# Designing a minibinder against YcgZ

The target is the two-component-system connector protein YcgZ from an unclassified Erwinia, or possibly one domain of it.

Target sequence: MRQSGHESENAENHSHFISSPSLPSQQETMGKIVVEILRSGEPLNRKSLCARLLGHLEAASSQEQERHYHQLIELLFGRT

Starting minibinder, 71 residues: QEEELLLLLDGLFAAVLRESGGNPKAVREAKAIVKDFLEEYFKSNGISPKSLRSYLRKFRKKYREIRRRAS

Computed backbone of the complex, before any changes:
């Protein structure tokens, strides 16, 4: 039932030669999302954060990326 | 999870300060969203309002420190 899958980085992530973040810590990803929102001119609130995180989750191309964004959404918006 | 949430919100504060250069409007938005997330978390876990105020104070202190460097 769970996705006990192999993790293989897709070719799109081979741009690691460029010093850009590529699955940073949860804290760093939060900062990246905030920057995206601020630069877009959107108000920074729960809705804009949720929308951005869901968009990233939907666009995720690896199980590692999916887990990363899913965990962020659970931390911020789950019933915890 | 509480620790993880606090680290996430710390990252949010840091990003707002860095990206906005400490713009008061952006800082106000950041404080509001941190308050909203902490209130929801504390309500869901039955944690007292005193704890919420303590956490918000930590973020305000960090904001002052980072703003001092950006200014």
């Amino acid at each position: 039932m769970r996705q006990s899958g192999h993790e293989s980085e897709n070719a799109e992530n081979h741009s690691h030669f460029i010093s850009s973040p590529s699955l940073p810590s949860q804290q760093e990803t939060m900062g990246k999302i905030v920057v995206e929102i601020l630069r877009s001119g959107e108000p920074l609130n729960r809705k804009s954060l949720c929308a951005r995180l869901l968009g990233h989750l939907e666009a995720a191309s690896s199980q590692e990326q999916e887990r990363h964004y899913h965990q962020l959404i659970e931390l911020l918006f789950g019933r915890t | 999870q509480e620790e993880e949430l606090l680290l996430l919100l710390d990252g949010l504060f840091a990003a707002v300060l860095r990206e906005s250069g400490g713009n008061p409007k952006a800082v106000r938005e950041a404080k509001a969203i941190v308050k909203d997330f902490l209130e929801e978390y504390f309500k869901s876990n039955g944690i007292s309002p005193k704890s919420l105020r303590s956490y918000l104070r930590k973020f305000r202190k960090k904001y002052r420190e980072i703003r001092r460097r950006a200014s």

The site is mostly helical. Binder helix 1 lies against target residues between Gln26 and Arg39 and also reaches Leu72, Leu75 and Leu76. Binder helix 2 meets the target's loop at Leu44 and Asn45, along with Arg46, Leu49, Leu76 and Phe77.

All structures and binding outcomes here are computational estimates, and none has been measured. Each mutant is made from, and compared with, the best design so far, called the working design. Mutations always refer to the binder.

## I33E

Ile33, on binder helix 2, rests against the target's Leu44, Asn45 and Leu49. With glutamate here, predicted affinity falls sharply, and no reliable bound structure emerges. The likely cause is the cost of burying a charge between leucines.

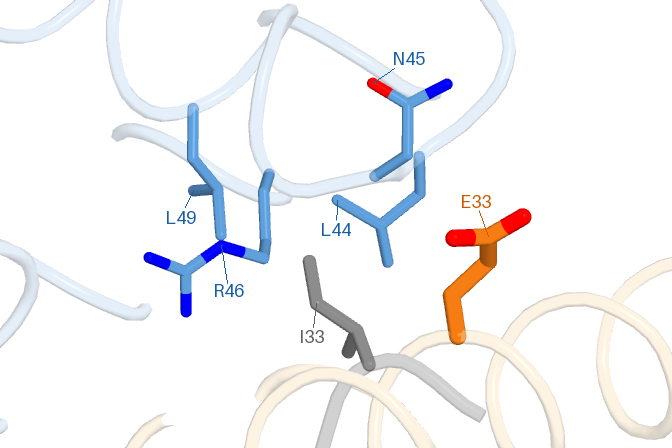
I33E overlaid on the earlier pose near target Leu44, Asn45, Arg46 and Leu49, with the old side chain gray, the new one orange and target residues blue. Only one of the repeated predictions is pictured each time, with dashes for its possible hydrogen bonds; a bond that most other predictions lack is treated as absent in the text.

## L7I, L12F and F37W

On binder helix 1, Leu7 grazes target Gln27, and Leu12 sits on target Met30 and Val34. Phe37, on helix 2, contacts target Arg46, Leu49, Leu76 and Phe77. The mutant shows a large predicted loss and cannot be placed with confidence. The bigger rings may crowd the interface, though no mutation can be blamed individually.

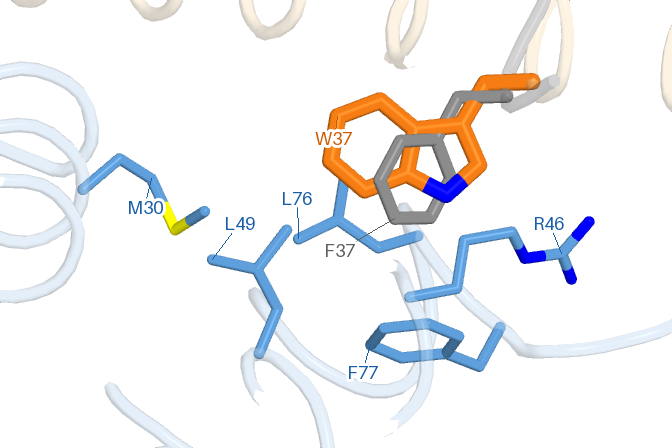
F37W with target Met30, Arg46, Leu49, Leu76 and Phe77.

## E4D, D10L and A30V

On helix 1, the binder's Glu4 leans on target Leu75, and its Asp10 hydrogen-bonds to target Gln27. Ala30, on helix 2, just reaches target Leu44. This combination comes out far behind in the prediction, with an uncertain pose. Leucine's side chain cannot replace the hydrogen bond, which is one possible contributor.

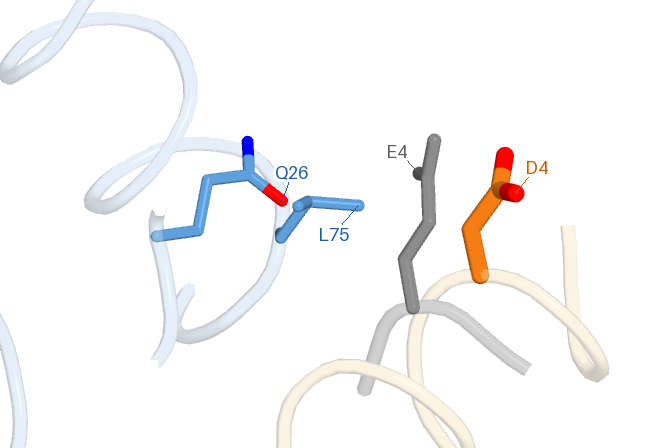
E4D beside target Gln26 and Leu75.

## L12F, A30W and F37V

These mutations enlarge binder Leu12, on target Met30 and Val34, and binder Ala30, near target Leu44, while shrinking binder Phe37, on target Leu76 and Phe77. Together they are predicted to be very damaging. No dependable complex shows why, but crowding in one place and a gap in another are plausible.

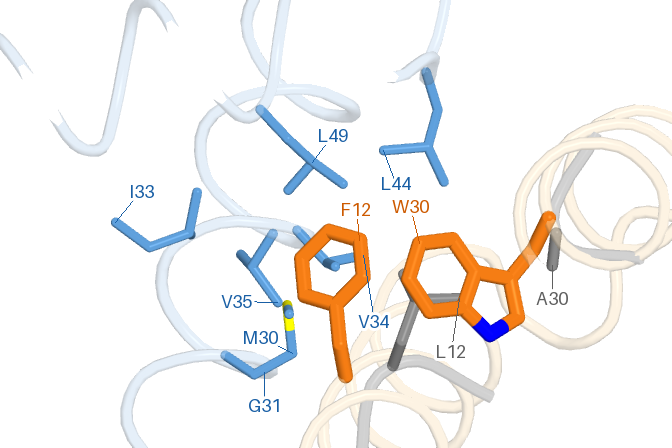
L12F and A30W overlaid on the earlier pose, with target residues including Met30, Val34, Leu44 and Leu49.

## E19V

Glu19, on binder helix 1, lies along target Val35, Leu38 and Arg39 and forms a salt bridge with that arginine. Valine is predicted to be harmful, and the binder's placement becomes doubtful. A short, uncharged side chain probably sacrifices both reach and charge pairing.

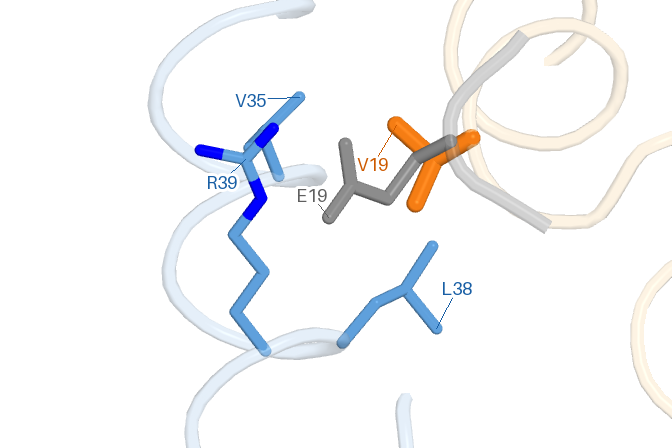
E19V with target Val35, Leu38 and Arg39.

## D36N

Asp36, on binder helix 2, makes only glancing contact with target Arg46. Predicted affinity is essentially unchanged by asparagine, and the mutation is not kept. Asn36 settles against the arginine, so closer packing may offset the lost charge.

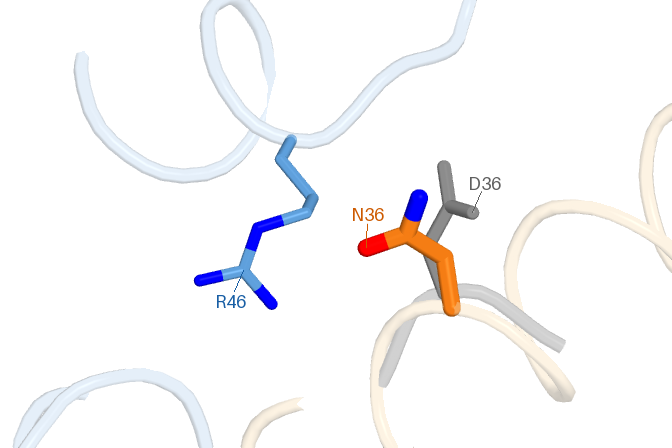
D36N next to target Arg46.

## E4W, V16M and I33Y

Binder Glu4 touches target Leu75, while Val16, also on helix 1, skims target Val34, Leu38 and Leu44. Binder Ile33 contacts target Leu44, Asn45 and Leu49. Enlarging all three brings a large predicted loss and no trustworthy pose. Excess bulk is a reasonable guess, but the individual effects cannot be separated.

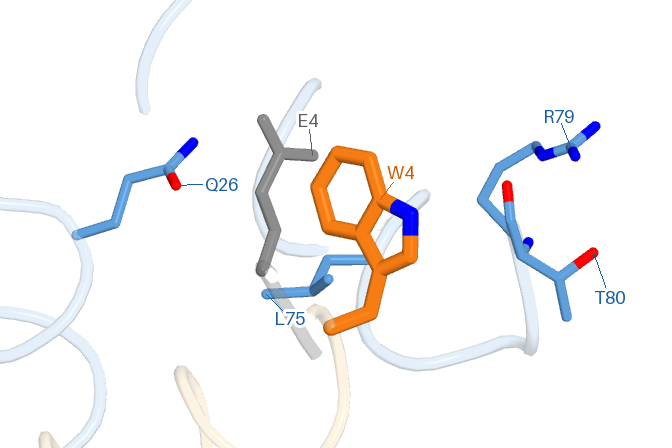
E4W with target Gln26, Leu75, Arg79 and Thr80.

## I33V

This mutation trims one carbon from binder Ile33, which faces target Leu44, Asn45 and Leu49. Predicted affinity rises, and the mutant replaces the starting sequence as the working design.

Val33 still meets target Leu44 and Asn45 but exchanges Leu49 for Arg46, and binder Leu5 gains contact with target Leu76. A compact nonpolar residue may let both helices seat better, consistent with the predicted losses for glutamate and the tyrosine-containing mutant.

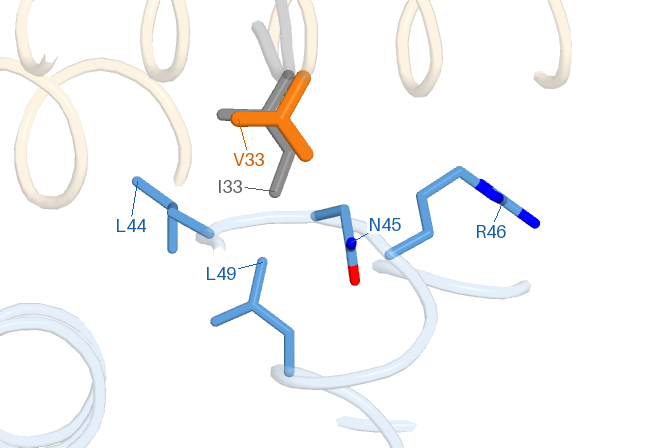
I33V among target Leu44, Asn45, Arg46 and Leu49.

## L5I, A15P and E29M

On binder helix 1, Leu5 touches target Leu76, and Ala15 fits against target Gly31 and Val34. Glu29, on helix 2, rests on target Leu44. Predicted affinity falls steeply, leaving the binding mode unresolved. Proline is the main suspect because it disrupts helical backbone hydrogen bonding, although it is not tested alone.

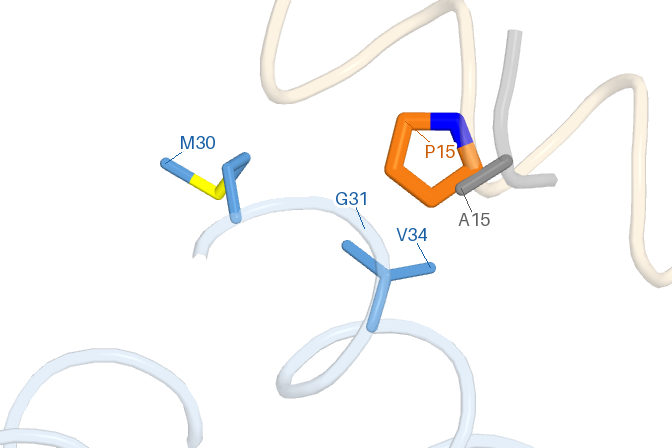
A15P overlaid on the earlier pose beside target Met30, Gly31 and Val34.

## L8M

Leu8, on binder helix 1, nestles among target Gln26, Met30, Leu72, Leu75 and Leu76. Methionine comes out behind in the prediction. It touches the same residues, so the contacts do not explain the result. Perhaps branched leucine fills this hydrophobic patch better than a more flexible chain.

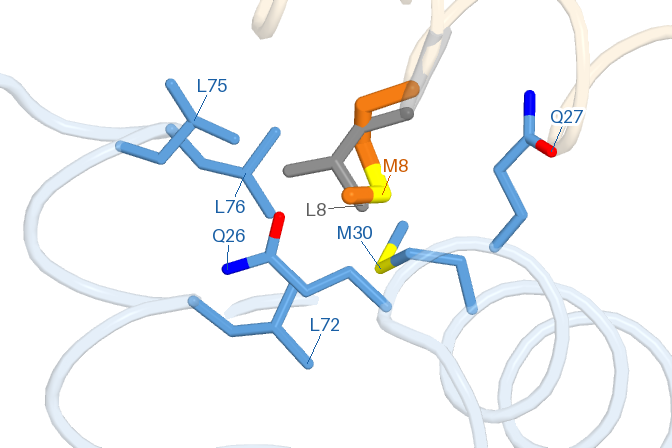
L8M among target Gln26, Gln27, Met30, Leu72, Leu75 and Leu76.

## G11A

Gly11, on binder helix 1, scarcely reaches target Gln27 and Met30. Alanine gives a predicted gain and joins the working design.

Ala11 packs against both residues, and binder Val16 gains contact with target Leu38, although a backbone hydrogen bond from binder Leu7 to target Gln27 is lost. The methyl group probably fills a small gap while stabilizing the helix.

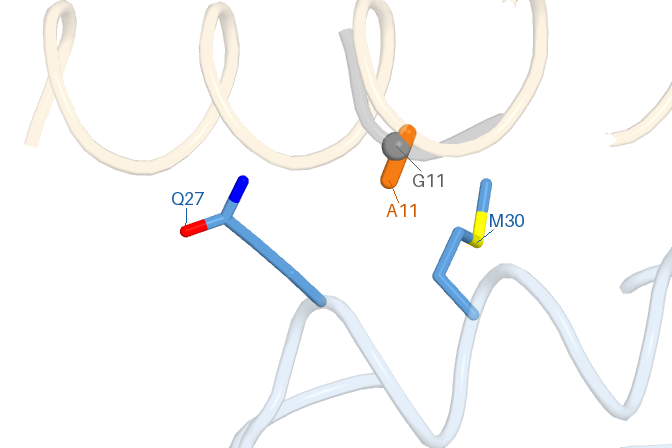
G11A facing target Gln27 and Met30.

## L9F, L12I and S44R

On binder helix 1, Leu9 has no consistent target contact, and Leu12 covers target Met30 and Val34. Ser44, on binder helix 2, brushes target Thr80. The combination is predicted to be advantageous, and all three mutations are carried forward.

Phe9 lightly touches target Leu76, and Ile12 keeps leucine's partners. Binder Arg44 hydrogen-bonds to the backbone of target Phe77 and lies against Gly78. Binder Leu7 regains its hydrogen bond, while binder Glu29 adds contact with target Pro43 and a hydrogen bond to the backbone of target Leu44. Binder Val33 and Glu40 lose their packing against target Leu44 and Arg46, respectively. The added hydrogen bonds may explain the gain, but no single mutation can take credit.

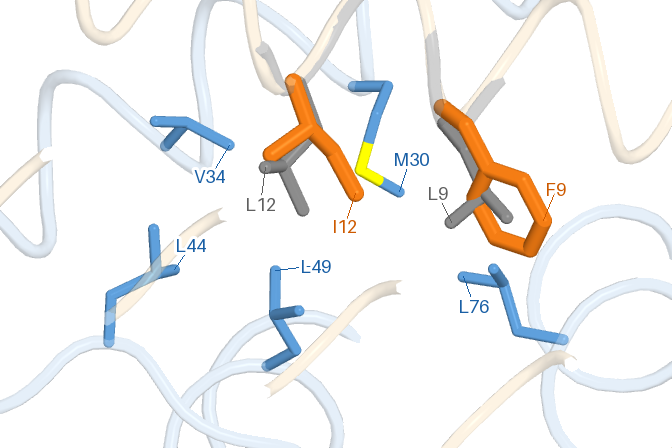
L12I and L9F with target Met30, Val34, Leu44, Leu49 and Leu76.

## L8V, E29K and F37E

Binder Leu8 occupies the patch around target Met30 and Leu72, and binder Glu29 holds the target loop at Pro43 and Leu44. Binder Phe37 contacts target Arg46, Leu49, Leu76 and Phe77. The result is a large predicted loss, without a credible bound arrangement. Shortening residue 8, reversing the charge at 29 and placing a charge among nonpolar groups at 37 could each contribute.

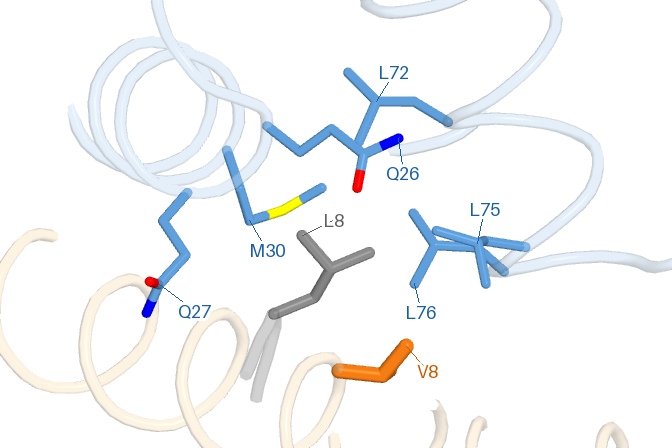
L8V overlaid on the earlier pose among target Gln26, Gln27, Met30, Leu72, Leu75 and Leu76.

## L7A, I12L and F37W

Binder Leu7 engages target Gln27 through packing and a backbone hydrogen bond, and binder Ile12 sits on target Met30 and Val34. Binder Phe37 spans target Arg46, Leu49, Leu76 and Phe77. In the prediction, this mutant comes out far behind.

All three positions keep their packing partners, but Ala7 lacks the hydrogen bond. Trp37 adds one to the backbone of target Leu76, and binder Glu40 gains a salt bridge with target Arg46. These contacts do not account for so large a loss. Tryptophan may fit poorly, since both mutants containing it fare badly.

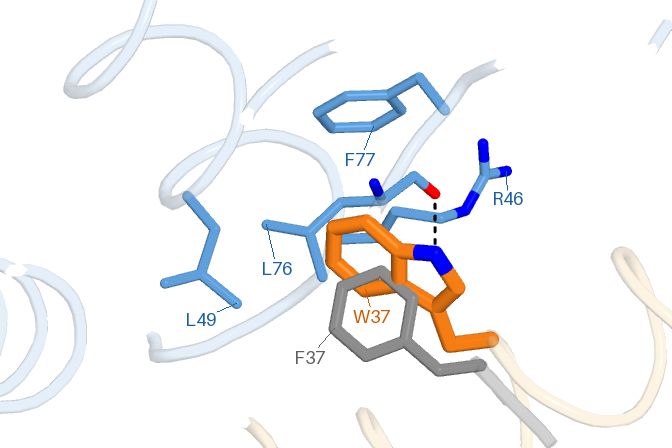
F37W against target Arg46, Leu49, Leu76 and Phe77.

## E4V, F37L and Y63A

Binder Glu4 lies on target Leu75, and binder Phe37 meets target Arg46, Leu49, Leu76 and Phe77. Tyr63, on binder helix 3, makes no lasting target contact. Together the mutations are predicted to be helpful, and all enter the working design.

Val4 stays on target Leu75, while Leu37 retains only target Leu76 and Phe77. Binder Leu8 and Arg44 gain packing against target Gln27 and Phe77, respectively, and binder Asp36 loses its packing against target Arg46. Valine may better match its nonpolar neighbor, and a smaller residue 37 may ease the fit, but neither effect is isolated.

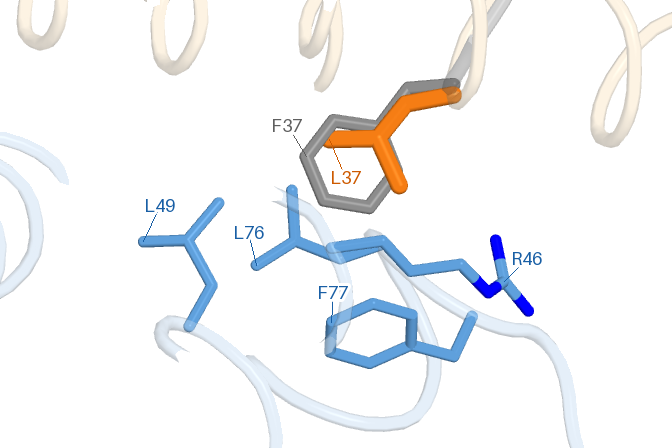
F37L with target Arg46, Leu49, Leu76 and Phe77.

## Q1S, E29Q and D36E

Gln1, at the binder's N-terminus, grazes target Leu75, as binder Asp36 does target Arg46. Binder Glu29 contacts target Pro43 and Leu44, hydrogen-bonding to the latter's backbone. Predicted affinity holds about steady, so the working design is unchanged.

Ser1 remains peripheral, Glu36 rests against the arginine, and Gln29 preserves the loop contacts. Hydrogen bonding may therefore matter more than negative charge at position 29.

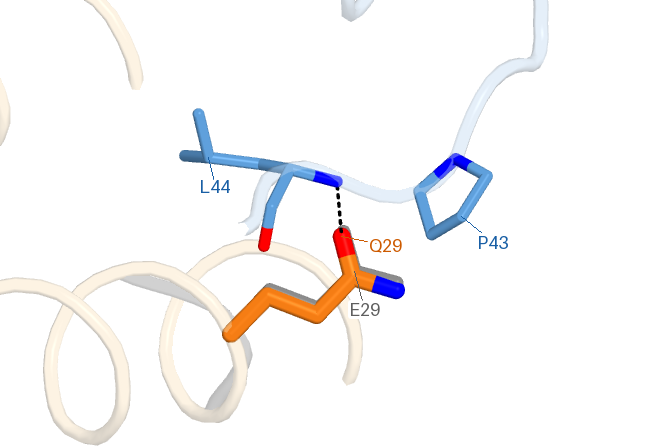
E29Q beside target Pro43 and Leu44.

## The final design

The best design carries E4V, L9F, G11A, L12I, I33V, F37L, S44R and Y63A. It comes out far ahead of the start in the prediction, with a confidently modelled interface.

Final sequence: QEEVLLLLFDAIFAAVLRESGGNPKAVREAKAVVKDLLEEYFKRNGISPKSLRSYLRKFRKKAREIRRRAS

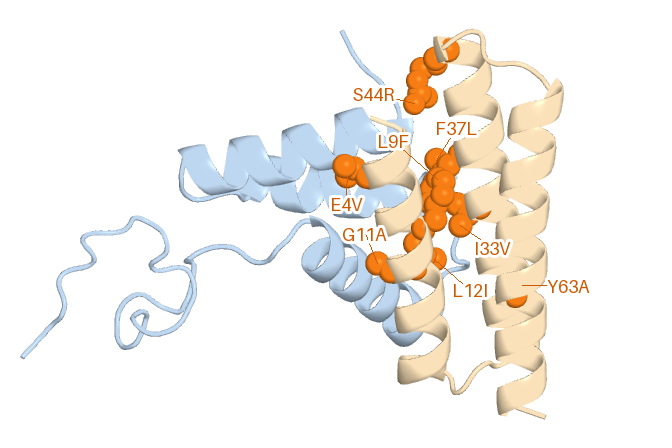
The final complex, with the target pale blue, the binder pale orange and side chains that differ from the start as orange spheres.

## What YcgZ wants from a binder

On binder helix 1, the predictions favor a closely fitted nonpolar face. Leu8 fills the patch formed by target Met30, Leu72, Leu75 and Leu76, flanked by the binder's Val4, Leu5 and Leu7. Alanines at 11 and 15 and an aliphatic residue at 12 follow the target helix from Gln27 to Val34. Glutamate at 19 pairs with target Arg39.

On helix 2, they favor valine at 33 and accommodate leucine at 37, against target Leu76 and Phe77. Polar side chains on either side hydrogen-bond to the target backbone: glutamate or glutamine at 29 to Leu44, and arginine at binder position 44 to Phe77.

Single mutations give the clearest predicted lessons: keep Ala11 and Val33, and avoid glutamate at 33, methionine at 8 and valine at 19. Less certainly, the combined mutants argue against proline at 15, aromatic rings at 12, 30 or 33, and tryptophan, valine or glutamate at 37.